Changing a nanobody against a Xylariales NAD(P)-binding domain-containing protein

Target sequence, possibly one domain of the full protein: MSSANTKKTIAFLGASGGVGLAALSRALAAGHTCIALCRTPSKLTDRFPAAKHPNLTVIQGNAHDASAVARCLLGRERPADTVVSSIGGAFQFSRMTIDDPQVCQKGMAALLEAIAKLRREYYDDGGLTEAQRWRPRIVVVSTCGISKAGRDFPLATLPIYKFMLKVPHVDKVEMERLLVGGAGEKEAYGYTYSIVRPSLLNDDAQPERRIRVGVDDKPPVGYAISRDDTGRWIFENLLDRESKDGYENKIVTITW

Starting nanobody (VHH) sequence: QVQLVESGGGSVQAGGSLRLSCAASGTTSRIKVLGWFRQAPGKEREGVAALNPKLDDTYYADSVKGRFTVSLDNAKNTVYLQMNSLKPEDTALYYCAATFRPSGPSLDPELYDYWGQGTQVTVSA

Backbone model:
Amino acid sequence: MSSANTKKTIAFLGASGGVGLAALSRALAAGHTCIALCRTPSKLTDRFPAAKHPNLTVIQGNAHDASAVARCLLGRERPADTVVSSIGGAFQFSRMTIDDPQVCQKGMAALLEAIAKLRREYYDDGGLTEAQRWRPRIVVVSTCGISKAGRDFPLATLPIYKFMLKVPHVDKVEMERLLVGGAGEKEAYGYTYSIVRPSLLNDDAQPERRIRVGVDDKPPVGYAISRDDTGRWIFENLLDRESKDGYENKIVTITW
Amino acid sequence: QVQLVESGGGSVQAGGSLRLSCAASGTTSRIKVLGWFRQAPGKEREGVAALNPKLDDTYYADSVKGRFTVSLDNAKNTVYLQMNSLKPEDTALYYCAATFRPSGPSLDPELYDYWGQGTQVTVSA
Repeated sequence: MSSANTKKTIAFLGASGGVGLAALSRALAAGHTCIALCRTPSKLTDRFPAAKHPNLTVIQGNAHDASAVARCLLGRERPADTVVSSIGGAFQFSRMTIDDPQVCQKGMAALLEAIAKLRREYYDDGGLTEAQRWRPRIVVVSTCGISKAGRDFPLATLPIYKFMLKVPHVDKVEMERLLVGGAGEKEAYGYTYSIVRPSLLNDDAQPERRIRVGVDDKPPVGYAISRDDTGRWIFENLLDRESKDGYENKIVTITW
Repeated sequence: QVQLVESGGGSVQAGGSLRLSCAASGTTSRIKVLGWFRQAPGKEREGVAALNPKLDDTYYADSVKGRFTVSLDNAKNTVYLQMNSLKPEDTALYYCAATFRPSGPSLDPELYDYWGQGTQVTVSA
């Protein structure tokens, strides 16, 4: 009830399907201003016609192009409070067609470059206090299976993680390293983050099923979670709430 | 502190063209977004076209897409609205607007802080 009165401006990268789409659809329904970057705008405008979704803006562009990302972050009213990046987060193993084994780290590099450019060119003019400077939150969809705090996947799935996920996991590790290194404790980086690590993603939504959550060094172990449940969790816990939700600059592992 | 002065309005037959000009003076280097708005008699003011020149990004109302083009001449601090294939429904008082707020091109008049006095465009059938 009270969250319906706190509108945010949310940018979405990689939201034409999967986890990103599940989060986007809920943010739209809740009345948030949403700006989505999409190579093929019809993938979103066909689902969310403008007549019914005046709070959606779709920007055509590539998420590896920092200029396109910058246009998405500025939106049409005010710069995004939060950006949800689900580039490669919905990657399905059964369709292993990897054109770019660095798809996630290139997406993160472009996002960080865009933020730095905008802060330098638009928000570093000498007239703004630090409290007035734009400092977005980056919510990124990563993966379990890369935790250094212990095993965060069932032993029965070890062949999947070791054999099929090796290349995507290296990419996700580098993506997270860029993000965490850039966020540092210094204002020079100019953002906060929340890293969401779901277990193996499927398409069998189970809204009544409990989602187990672990922060930083206490990941729960589970087999799977649906893309819809993951997107719903992101929306409810990271997008439709105050920024002081306990997940700022945290790694959050979620599973059934 | 920005002053905006529109010119180039007038009367034209349907299917004709006009080019509106908006000369900006004052602290023009701080302008982030420039916009064109219009108000027909008995209607609310509506956004027509907007430009974020630093990102080379433009945005148009659906009703004018493909017919109107917004551009900026930095040397003259003048924004233009080229209006082609004019229709009687385009008859309105046209306003130029500017804002210092960081944003993409916006058709929301509440985001603009500086406004011109307007120039009349009349399109006869």

The site on this NAD(P)-binding domain-containing protein combined two helical stretches, one bearing S67, A70, R71 and L74 and the other K117, L118, E121 and Y122, with the loop residues G75, R76, E77, P79, Y123 and W134. The nanobody met it mainly through CDR2 and CDR3. Numbering runs sequentially along each chain and follows no antibody scheme. All structures and outcomes here were computed predictions, untested by experiment.

1. The first mutant changed N to Y at position 52, L to I at 55 and Y to F at 59 in CDR2, and G to T at 104 in CDR3. N52 had hydrogen-bonded to target Y122, L55 had rested on target R71 and L74, and Y59 on target R76, while G104 had shared a backbone hydrogen bond with target G75. In the prediction, the mutant seemed to bind far less strongly than the starting design, which was retained. It had no reliable pose. Extra bulk at 52 or 104 may have crowded the interface, but no change was isolated.

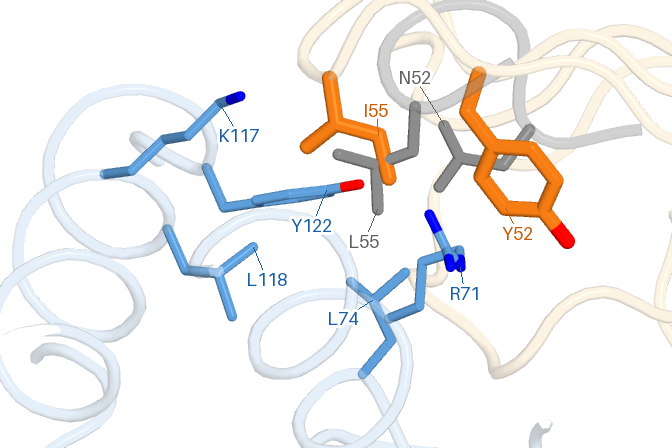
Binder changes L to I at 55 and N to Y at 52, with old side chains gray, new ones orange, and target residues, including R71, L74 and Y122, blue. Here and below, any dashes link polar atoms that lie close in one sampled model; only those that persist from model to model count as bonds in the text.

2. This mutant changed L to I at position 55, D to L at 57, S to P at 103 and L to K at 111. L55 had contacted target R71 and L74, and D57 had lain against target R71 while forming a salt bridge with R76. S103 had grazed target residues L74 through R78, and L111 had leaned on target E77. Against the starting design, the mutant lost heavily on predicted affinity and was dropped. Its placement was uncertain. Leucine cannot form aspartate's salt bridge, one possible cause among several.

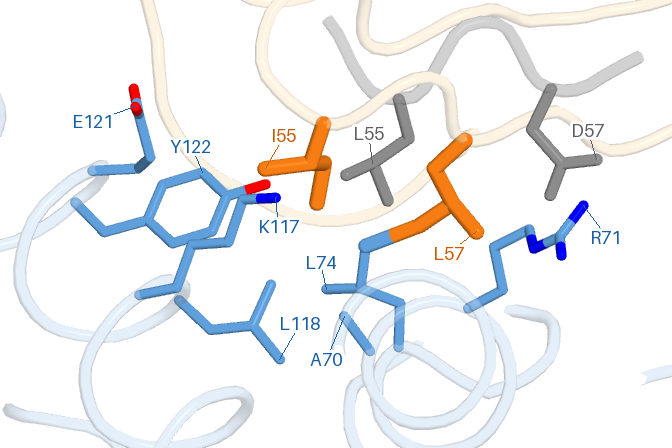
Binder changes L to I at 55 and D to L at 57, with target A70, R71, L74 and Y122.

3. In CDR3, F became R at position 100 and S became T at 106. F100 had made no consistent contact, whereas S106 had hydrogen-bonded to the backbone of target R76. Compared with the starting design, the pair was predicted to reduce affinity and was not kept. No dependable pose emerged, so contacts could not explain the loss.

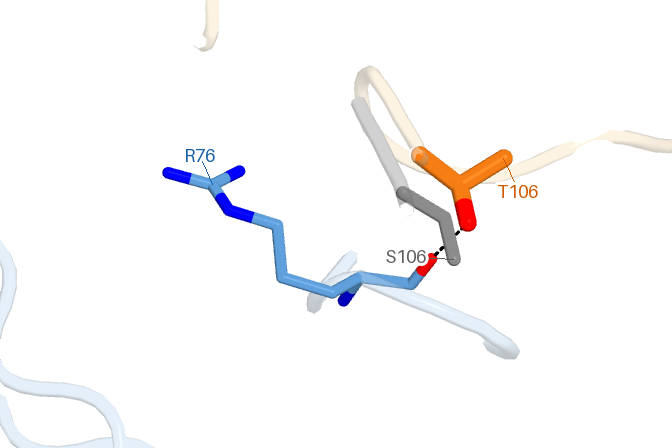
Binder change S to T at 106, with target R76.

4. In CDR2, K became L at position 54 and L became V at 55. K54 had lain against target Y122, and L55 against target R71 and L74. What this mutant did to modelled binding, relative to the start, was improve it, and both changes were carried forward. L54 now met target K117 and E121, while V55 kept its predecessor's partners and added a hydrogen bond from its backbone to target R71. The shorter valine may have let the loop settle closer, although either change could have supplied the gain.

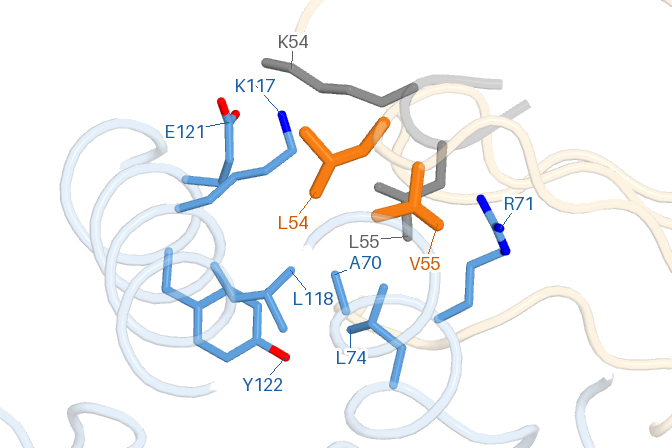
Binder changes K to L at 54 and L to V at 55, with target R71, L74, K117 and E121.

5. This mutant changed R to K at position 30 in CDR1, along with S to T at 103, D to V at 108 and L to M at 111. In the best design so far, S103 had hydrogen-bonded to the backbone of target E77. R30 had brushed target D125, L111 had brushed target E77, and D108 had lacked a steady partner. Set against that design, the mutant's computed binding was inferior, and it was discarded. T103 and M111 pressed on target E77, V108 skimmed it, and K30 made no lasting contact. Hydrogen bonds from binder positions 103, 104 and 106 to the target backbone disappeared, suggesting that the added packing was a poor substitute.

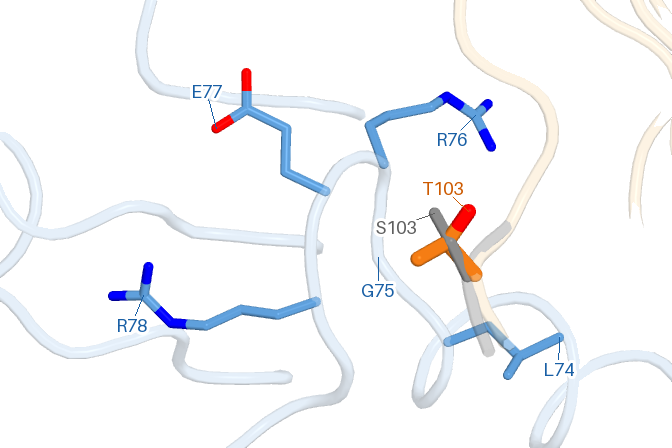
Binder change S to T at 103, with target residues L74 through R78.

6. Here D became Q at position 57 and L became Q at 111. D57 had contacted target R71 and paired with the charge of R76, while L111 had only grazed target E77. The modelled mutant seemed to bind far less strongly than the best design so far and was set aside. It could not be placed reliably. Given how little L111 had touched, losing the negative charge beside the target's arginines was the likelier cause.

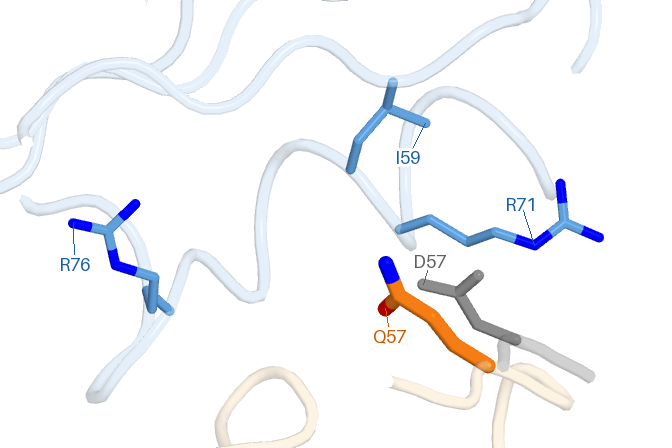
Binder change D to Q at 57, with target I59, R71 and R76.

7. A single change, P to L at position 102, replaced a CDR3 proline that had rested on target Y122. Against the best design so far, the mutant won on predicted affinity and took its place. Leucine kept that contact and also reached target L74 and P79. Its longer nonpolar side chain probably filled this hydrophobic patch better than proline's compact ring.

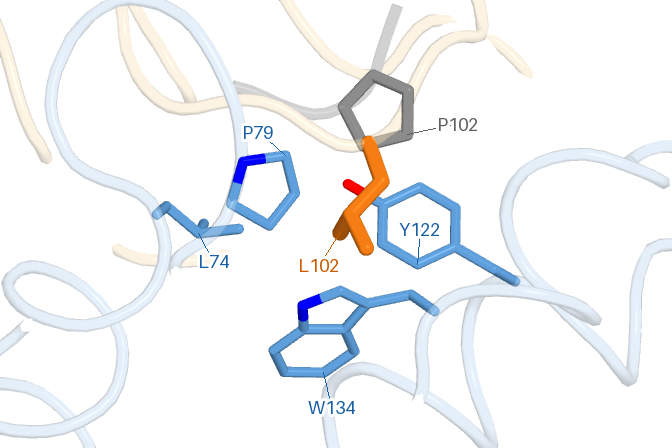
Binder change P to L at 102, with target L74, P79, Y122 and W134.

8. Next came S to A at position 103, where serine had hydrogen-bonded to the backbone of target E77. Compared with the best design so far, this change was predicted to reduce affinity, and the mutant was dropped. Alanine still lay against target E77, but it has no hydroxyl, and the missing hydrogen bond probably accounted for the loss in this setting.

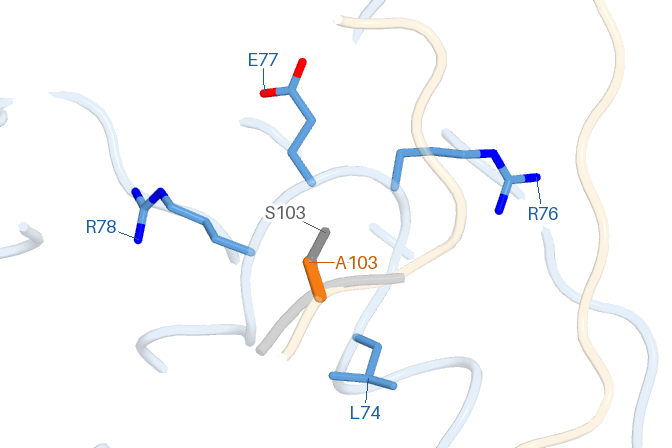
Binder change S to A at 103, with target L74, R76, E77 and R78.

9. This mutant combined K to Y at position 32, L to K at 54, D to P at 56 and S to A at 103. K32 in CDR1 had brushed target E121, L54 had contacted target K117 and E121, D56 had skimmed target R71, and S103 had bonded to the backbone of target E77. Their effect on predicted binding was to improve it, making this the best design so far.

Y32 lay against target L74 and Y122, and the backbones of binder F100 and L102 gained hydrogen bonds to target Y122. P56 took over V55's backbone hydrogen bond to target R71, and V55 lost touch with target L74. K54 and A103 made only glancing contacts. Because alanine at 103 had been unfavorable alone, the other changes presumably outweighed or removed its cost, perhaps through the aromatic packing at 32 or a stiffer CDR2.

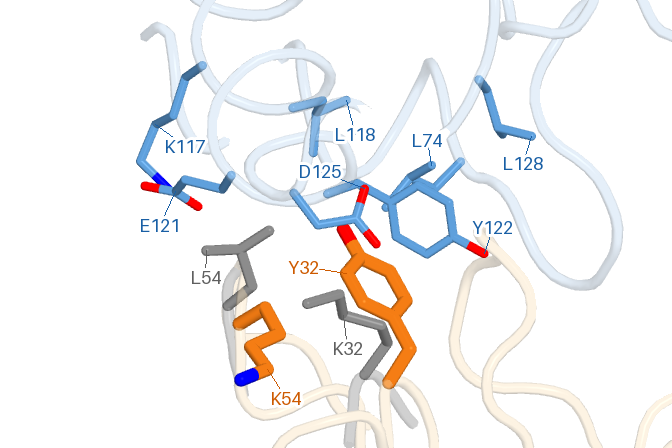
Binder changes K to Y at 32 and L to K at 54, with target L74, K117, E121 and Y122.

10. Here N became K at position 52 and G became S at 104. N52 had lightly touched target L74, while G104 had formed backbone-to-backbone hydrogen bonds with target L74 and E77. Set against the best design so far, the mutant's computed binding was far inferior, and it was discarded. No trustworthy pose was found. A side chain at 104 may have obstructed the close approach of the backbones, though a lysine near the target's arginines could also have hurt.

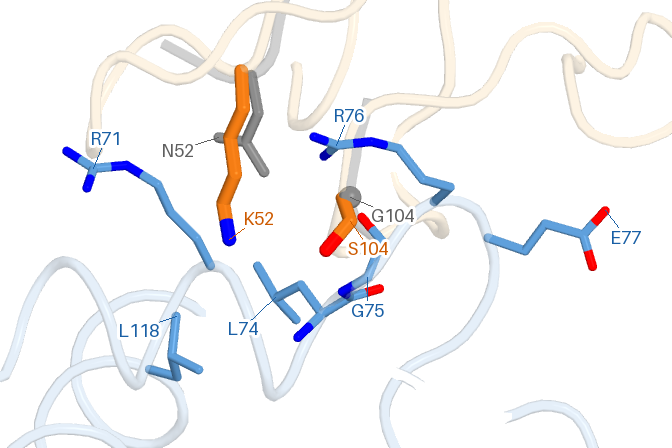
Binder changes G to S at 104 and N to K at 52, laid onto the earlier design's pose, with target R71, L74, G75 and E77.

11. This mutant changed L back to P at position 102. Leucine had contacted target L74, P79, Y122 and W134, with its backbone hydrogen-bonded to Y122. In the prediction, the mutant seemed to bind far less strongly than the best design so far, so leucine stayed. Proline reached only target Y122. Binder F100 lost its hydrogen bond to that residue while Y32 gained one to its backbone, and G104 traded target E77 for G75. Proline's short reach and lack of a backbone NH probably both mattered, consistent with mutant 7.

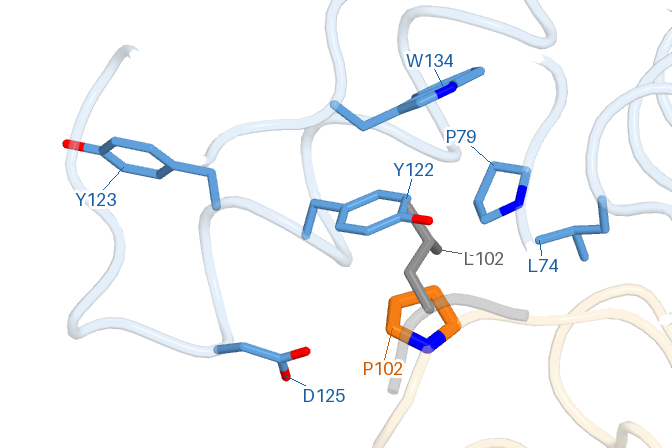
Binder change L to P at 102, with target L74, P79, Y122 and W134.

12. The changes were V to A at position 55, D to N at 57, L to H at 102 and G to R at 104. V55 had touched target A70 and R71, D57 had salt-bridged target R76, L102 had filled the hydrophobic patch, and G104 had bonded to the target backbone. Against the best design so far, the mutant lost heavily on predicted affinity and was dropped. Its pose was unresolved. Lost charge, poorer nonpolar packing and crowding at 104 were all plausible causes.

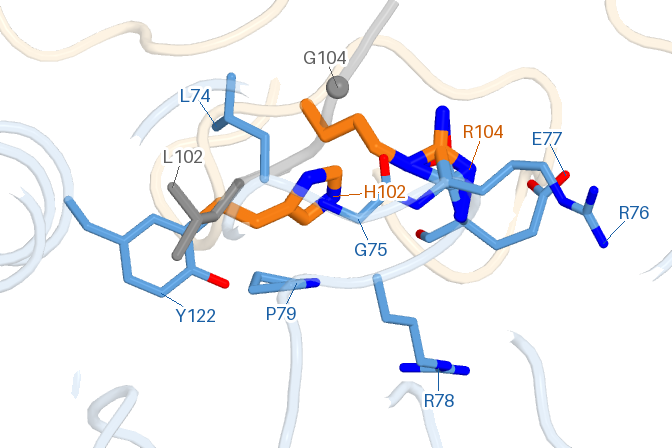
Binder changes G to R at 104 and L to H at 102, with target L74 through P79 and Y122.

13. In CDR2, N became D at position 52 and V became I at 55. N52 had grazed target L74, and V55 had rested on target A70 and R71. Compared with the best design so far, the pair was predicted to reduce affinity greatly and was not kept. The pose shifted: D52 hydrogen-bonded to target Y122, I55 met target R71 and L74, and D57 gained a salt bridge with target R71. However, binder F100 and L102 lost their hydrogen bonds to target Y122, and G104 again exchanged target E77 for G75. The new CDR2 contacts apparently could not repay the disturbance to CDR3.

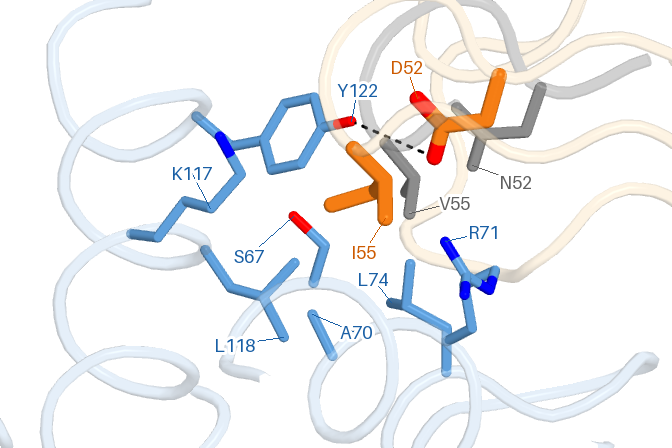
Binder changes V to I at 55 and N to D at 52, with target A70, R71, L74 and Y122.

14. A single change, Y to A at position 59, replaced a CDR2 tyrosine that had lain against target R76. What it did to modelled binding, relative to the best design so far, was reduce it sharply, so tyrosine stayed. The mutant had no reliable pose. Aromatic rings pack well against arginine's flat, charged group, and this ring probably helped anchor CDR2.

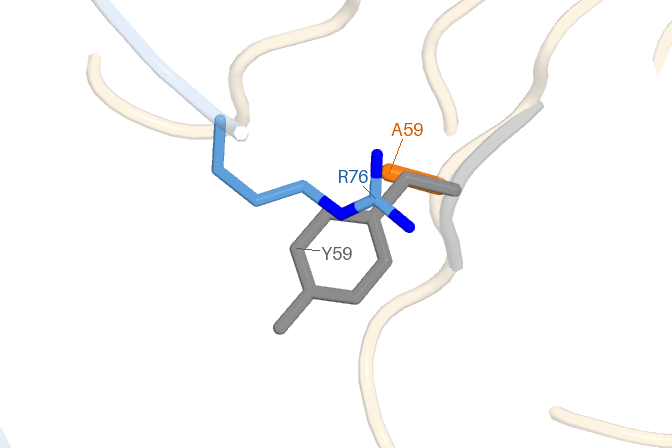
Binder change Y to A at 59, laid onto the earlier design's pose, with target R76.

The best design overall was mutant 9: QVQLVESGGGSVQAGGSLRLSCAASGTTSRIYVLGWFRQAPGKEREGVAALNPKVPDTYYADSVKGRFTVSLDNAKNTVYLQMNSLKPEDTALYYCAATFRLAGPSLDPELYDYWGQGTQVTVSA

It carried K to Y at position 32, L to V at 55, D to P at 56, P to L at 102 and S to A at 103, with position 54 back at its original lysine. It was predicted to bind far better than the start, through a confidently modelled interface.

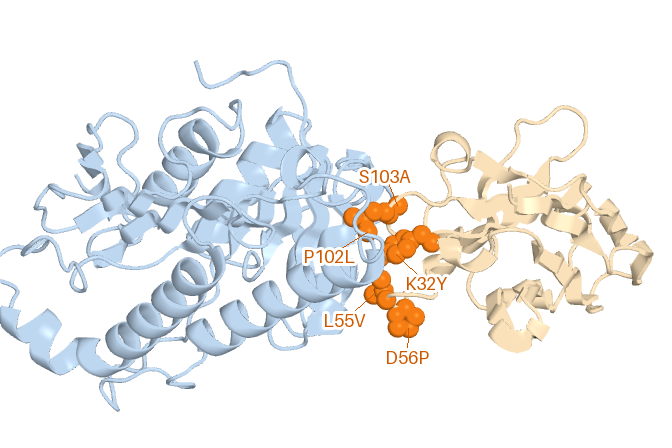
The whole final complex, with the target pale blue, the binder pale orange and side chains that differ from the start as orange spheres.

For this target, the predictions favored a leucine at binder position 102, reaching the nonpolar patch of target L74, P79, Y122 and W134, and an aromatic tyrosine at 59 against target R76. Single changes supported both. Combined changes pointed less firmly to a negative charge at 57 for target R76 and to glycine at 104 for close backbone pairing. Tyrosine at 32, valine at 55 and proline at 56 belonged to favored combinations, without individual proof.

The predictions also favored preserving CDR3's hydrogen bonds, from positions 100 and 102 to target Y122 and from 104 and 106 to the target backbone. Serine at 103 was preferred to alanine in isolation, but could be spared amid other changes. They argued against proline at 102 and alanine at 59, and every mutant that neutralized 57, added a side chain at 104, put isoleucine at 55 or replaced N52 fared far worse, though always alongside other changes.